The starting design is a 122-residue nanobody (VHH) modelled against a protein-L-isoaspartate carboxylmethyltransferase from Microbacteriaceae. It lies along the target's C-terminal helix and reaches over to a neighbouring loop. All structures and binding effects here are computed, and only experiments could confirm them.

Target sequence: MPFRSKDTLQAWLAEFDASGAAGGGVAFVAEQDPVDGVDSGLVIFPLANATTSVYLAPRAVGEPDWRVTFEAQPEVTELSPEAVYELSSELMHAADLCAFLQRKSVEHMAQLAADAQN

Starting nanobody: EVQLVESGGGLVQPGRSLTLSCAASGFTFSNPAMGWYRQAPGKQRELVAAIYKDIPAIADSVKGRFTISRDNAKNSIYLQMNSLRPEDTALYYCALFGFVEIGGELVLPVYWGQGTQVTVSS

Residues are numbered sequentially along each chain, without an antibody numbering scheme. The binder's I55 and A57 in CDR2 cover the target helix from Q102 to E107, F97 and its CDR3 neighbours cover M109 to A113, and framework residues Y37, Q44, R45, L47 and W112 follow it from A110 to N118. Binder Y52, K53, F99 and L106 meet the target loop around G62 to D65.

## Candidate 1

Is K53Q+I55Y+F99M a weaker or stronger partner for the target than the starting design? Far weaker, the prediction suggests. Originally, binder K53 forms a salt bridge with target D65, I55 rests against target Q102, R103 and V106, and F99 touches target P64 and M109. The candidate cannot be placed reliably. Lost charge pairing or crowding by tyrosine could contribute, but the mutations are not separated. The start remains the working design.

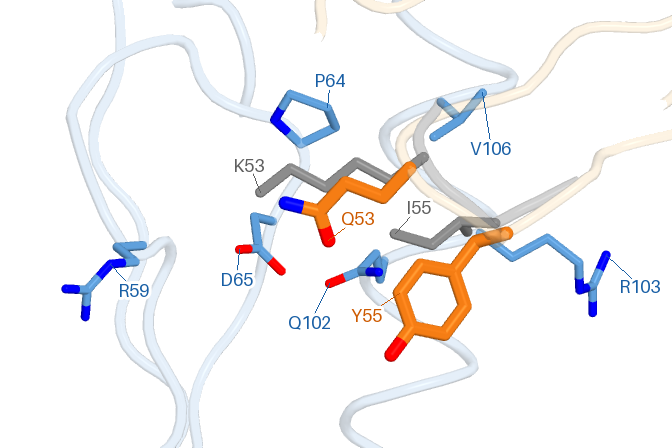
I55Y and K53Q near target D65, Q102, R103 and V106, with old side chains gray, new ones orange and target residues blue. Here and below, any dashes link polar atoms that lie close in one sampled model; the text follows the consensus of the predictions, so the two can differ.

## Candidate 2

How does A57Y+A59R+L106V bind compared with the working design? It is predicted to bind much more weakly, with no dependable binding geometry. The binder's small A57 fits against target V106 and E107, where tyrosine may lack room. Binder A59 has no lasting contact to lose, while L106 touches target G62. Any of the three changes could be responsible, and none is kept.

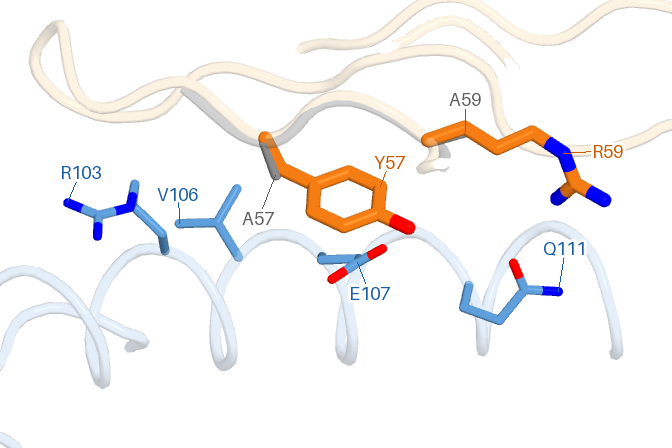
A57Y and A59R, overlaid on the earlier pose, near target R103, V106, E107 and Q111.

## Candidate 3

Does Y52E show enhanced affinity over the working design? No, its predicted affinity is greatly diminished. Binder Y52 lays its ring against target P64 and D65, and with glutamate the complex becomes uncertain. Aromatic rings pack well on proline, so the mutation probably sacrifices that fit while bringing a negative charge toward D65.

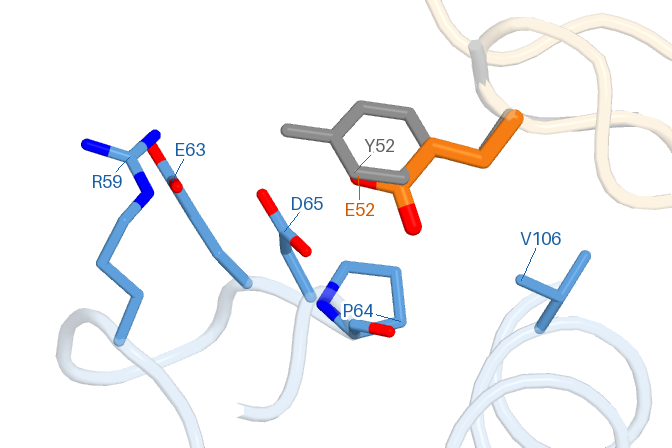
Y52E, overlaid on the earlier pose, beside target E63, P64 and D65.

## Candidate 4

Is Y52D a weaker or stronger partner than the working design? Much weaker, by prediction, and again without a trustworthy placement. Aspartate is shorter than glutamate and equally negative. It seems no more able to replace the ring on target P64, which is flanked by the acidic E63 and D65.

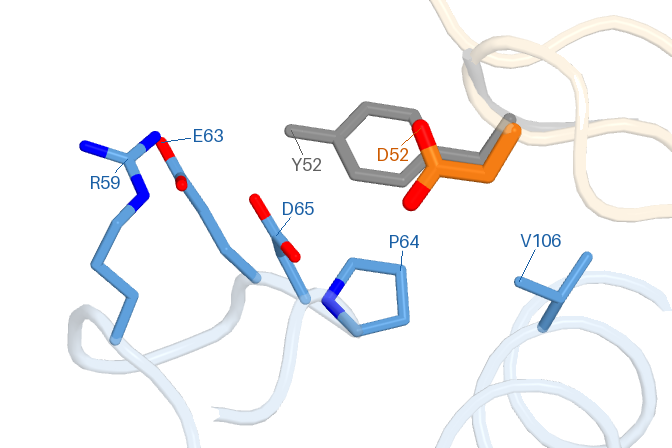
Y52D, superimposed on the earlier pose, with target E63, P64 and D65.

## Candidate 5

How does Y52M+L106N+L108K compare with the working design? It is expected to bind far more weakly, and its contacts cannot be assigned. The binder gives up the ring on target P64 and D65, along with leucines touching target G62 and M109. Polar replacements may suit those leucine sites poorly, although losing the ring might be enough by itself.

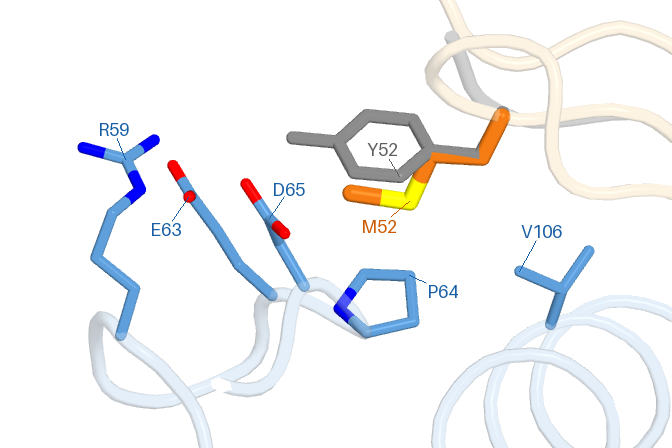
Y52M, laid onto the earlier pose, near target P64 and D65.

## Candidate 6

Does P56T show enhanced affinity over the working design? Yes, computed affinity is greatly enhanced. Proline and threonine at this CDR2 position both only graze target R103, so the contacts do not explain the gain. Removing proline's backbone constraint may help the loop position binder I55 and A57. P56T joins the working design.

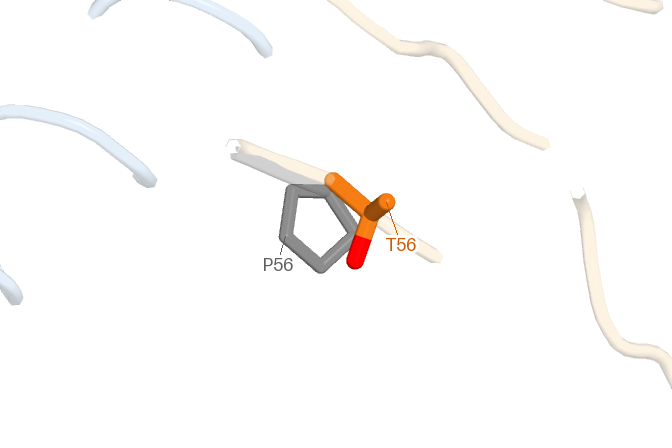
P56T, with no target residue near enough to be drawn.

## Candidate 7

Is Y52K a weaker or stronger partner than the working design, which now carries P56T? Far weaker, it appears from the prediction. The ring's packing on target P64 and D65 gives way to an unresolved arrangement. Since positive and negative replacements both fare badly, loss of the ring is a likelier common cause than charge repulsion alone.

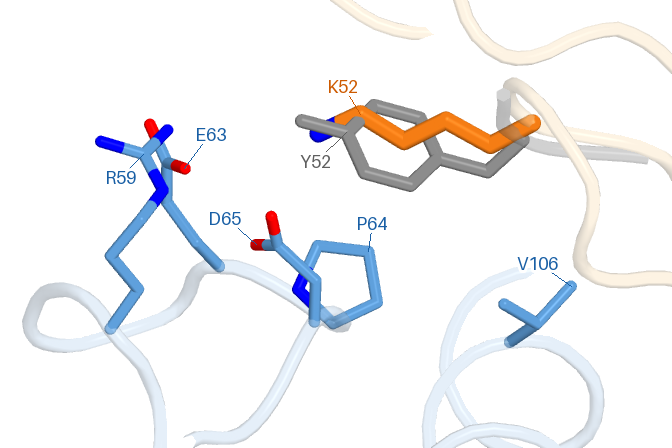
Y52K, overlaid on the earlier pose, among target R59, E63, P64 and D65.

## Candidate 8

How does K53S bind relative to the working design? It is modelled to bind more weakly. Binder K53 pairs with target D65 while sitting close to the positively charged target R59. Serine removes that possible repulsion but makes no persistent contact. The salt bridge seems worth more than the nearby like charge costs, and lysine stays.

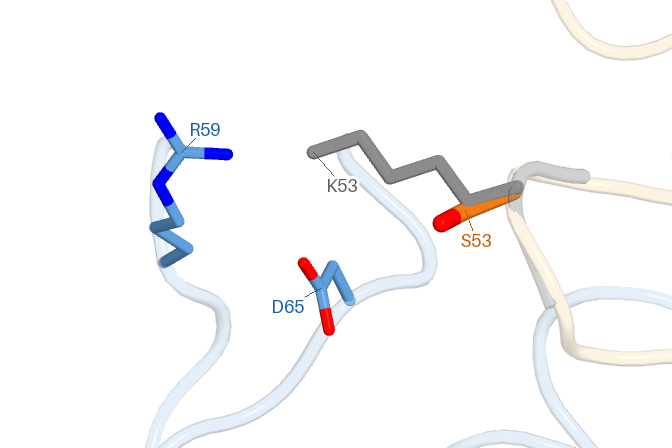
K53S with target R59 and D65.

## Candidate 9

Does Y52F+F99L+L106H show enhanced affinity over the working design? No, predicted affinity is comparable. Binder F52 retains the packing on target P64 and D65. At binder position 99, leucine keeps target M109 but exchanges P64 for G62 and E63, and at 106, histidine meets target V38 instead of G62. Binder A33 also loses touch with target M109. CDR3 appears able to rearrange its contacts, but the mutations are not adopted.

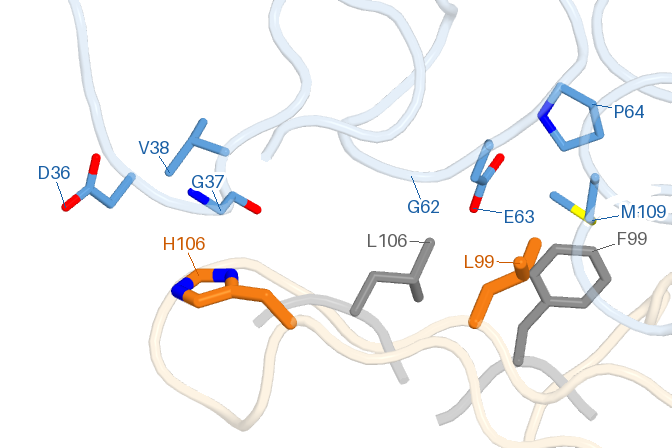
F99L and L106H near target V38, G62, E63, P64 and M109.

## Candidate 10

Is Y52F+P109E+V110A a weaker or stronger partner than the working design? Stronger, according to the prediction. Binder F52 still rests on target P64 and D65. Neither proline nor glutamate at binder position 109 holds a contact, and shortening binder V110 leaves it only brushing target A113.

Elsewhere, binder L106 gains target V61 and binder L108 gains target A113, while binder A33 loses target M109. This suggests that CDR3 settles differently, though no single mutation can take the credit. All three join P56T in the working design.

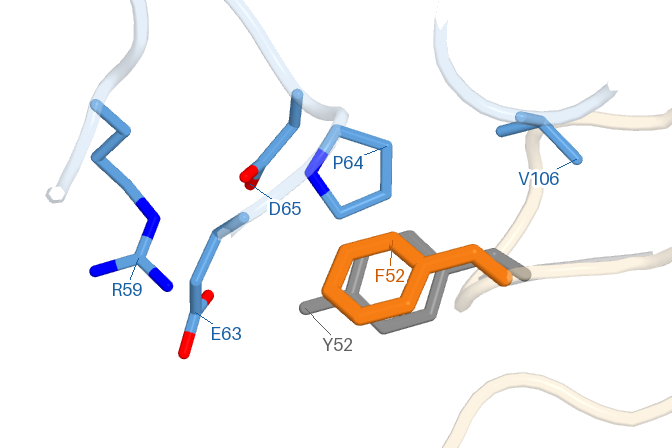
Y52F beside target E63, P64 and D65.

## Candidate 11

How does F52L bind compared with this updated working design? It is predicted to bind far more weakly. Leucine keeps the contact with target P64 but loses D65, and a new contact between binder F99 and target L112 does not compensate. Hydrophobicity alone seems insufficient here: a flat ring probably covers the loop better than a branched side chain.

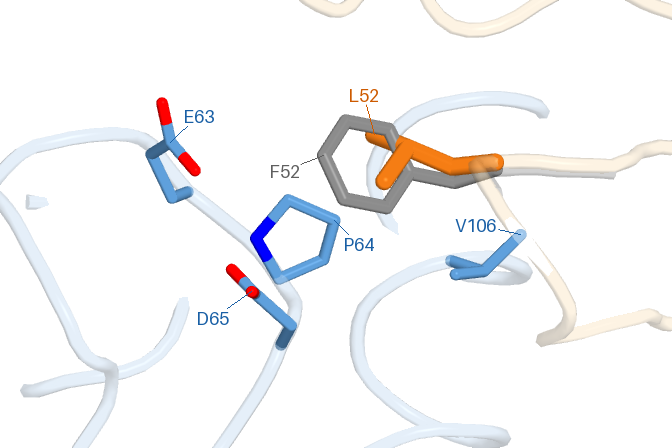
F52L next to target P64 and D65.

## Candidate 12

Does F52Y+T56P+E109P show enhanced affinity over the working design? No, computed affinity is sharply diminished. Tyrosine keeps the ring contacts and adds a hydrogen bond to target E63. Binder A33 and A57 regain target M109 and V106 respectively, and binder K53 is no longer near the like charge of target R67, but binder L108 loses target A113. These mostly favorable-looking changes explain the drop poorly. The restored prolines may constrain the binder's loops, and the candidate is set aside.

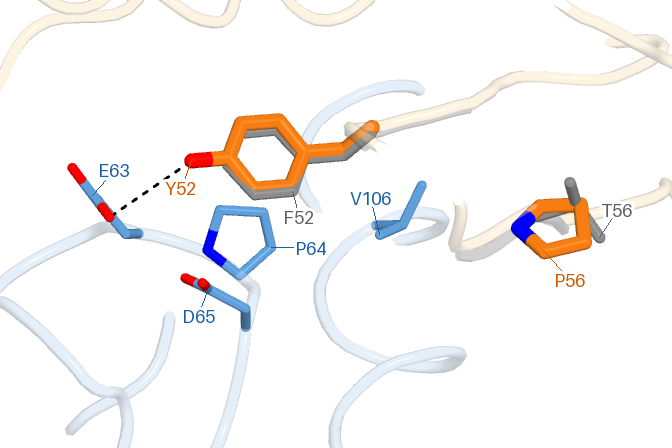
F52Y and T56P with target E63, P64, D65 and V106.

## Candidate 13

Is F52Y alone a weaker or stronger partner than the working design? Apparently neither, in the prediction. The ring stays on target P64 and D65, and tyrosine adds hydrogen bonds to target R59 and E63. These may merely replace bonds to water, bringing little net gain. F52 is retained, and the result points to one or both prolines as the cause of the previous candidate's loss.

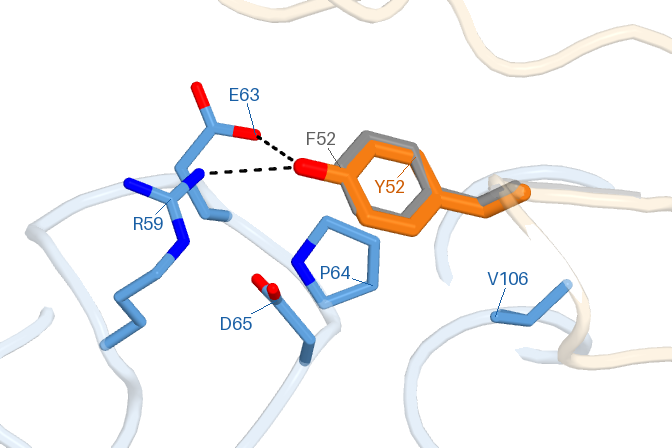
F52Y among target R59, E63, P64 and D65.

## Candidate 14

How does F52Y+F97S+F99Y compare with the working design? It is expected to bind more weakly. Binder F97 covers target M109, A110 and A113, whereas serine scarcely reaches M109 and A113. Binder Y99 keeps target G62 and M109 and trades F3 for P2. Binder Y52 adds a hydrogen bond to target E63 and contact with V106, and binder A33 regains target M109. With F52Y neutral alone, lost helix coverage is a plausible cause, but F97S is not separated from F99Y.

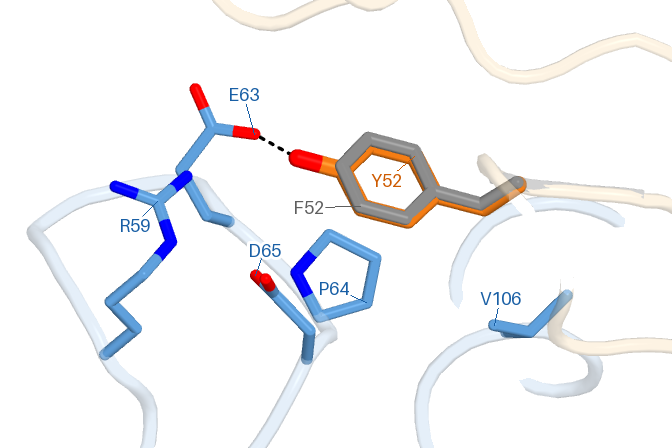
F52Y near target E63, P64, D65 and V106.

## Candidate 15

Does I55Q+F99M+E105T show enhanced affinity over the working design? No, predicted affinity is diminished. Binder I55 spans target D65, Q102, R103 and V106, while glutamine contacts only Q102, albeit with a hydrogen bond. Methionine at binder position 99 preserves the contacts with target F3, G62 and M109, and binder position 105 has no stable contact either way. The visible loss is at position 55, though this combination alone cannot establish the cause.

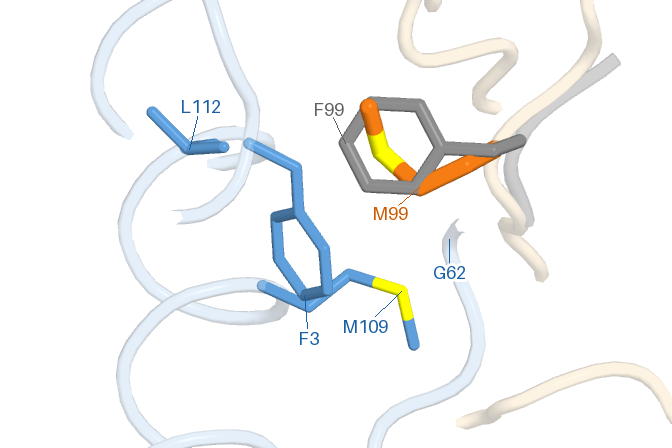
F99M with target F3, G62, M109 and L112.

## Candidate 16

Is I55Q alone a weaker or stronger partner than the working design? Weaker, the prediction indicates. Glutamine again retains target Q102 and gives up D65, R103 and V106, so this mutation could account for the previous result. Isoleucine's branched, nonpolar shape probably fills the space between target helix and loop better than a flexible amide does. I55 stays.

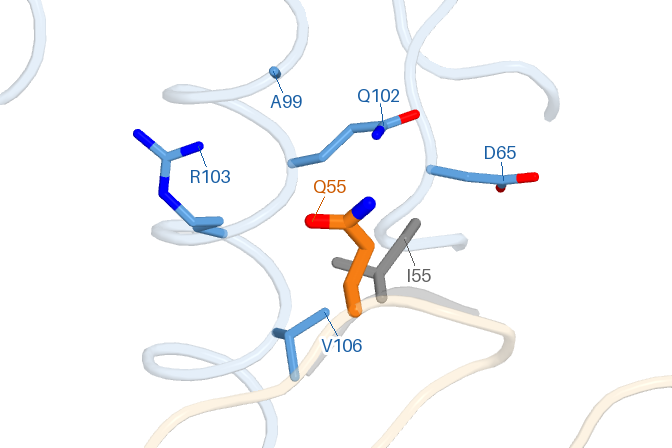
I55Q beside target D65, Q102, R103 and V106.

## What the target favors

The best design overall is candidate 10, which carries Y52F+P56T+P109E+V110A and is predicted to bind far better than the start.

Its sequence: EVQLVESGGGLVQPGRSLTLSCAASGFTFSNPAMGWYRQAPGKQRELVAAIFKDITAIADSVKGRFTISRDNAKNSIYLQMNSLRPEDTALYYCALFGFVEIGGELVLEAYWGQGTQVTVSS

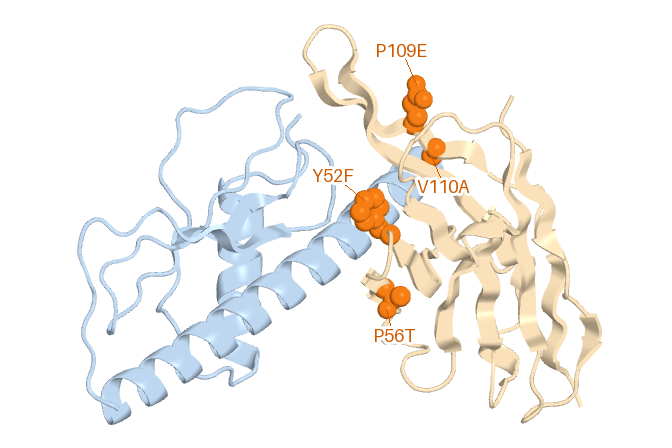
The whole final complex, with the target pale blue, the binder pale orange and side chains that differ from the start as orange spheres.

At the target loop, the predictions favor an aromatic ring at binder position 52 against P64 and D65, with phenylalanine and tyrosine serving about equally, and a lysine at 53 to pair with D65. Along the target helix, they favor nonpolar coverage from binder I55 and probably F97. Framework residues Y37, R45 and W112 supply packing and hydrogen bonds toward the helix's end, although no candidate tests them.

Binder positions 99 and 106 appear more adaptable. Threonine is preferred to proline at binder position 56 despite minimal contact, while binder E109 and A110 are supported only in combination with F52. The predictions argue against charged or aliphatic replacements at 52, against surrendering the salt bridge, and against trading broad packing for a polar side chain, even one that adds a hydrogen bond.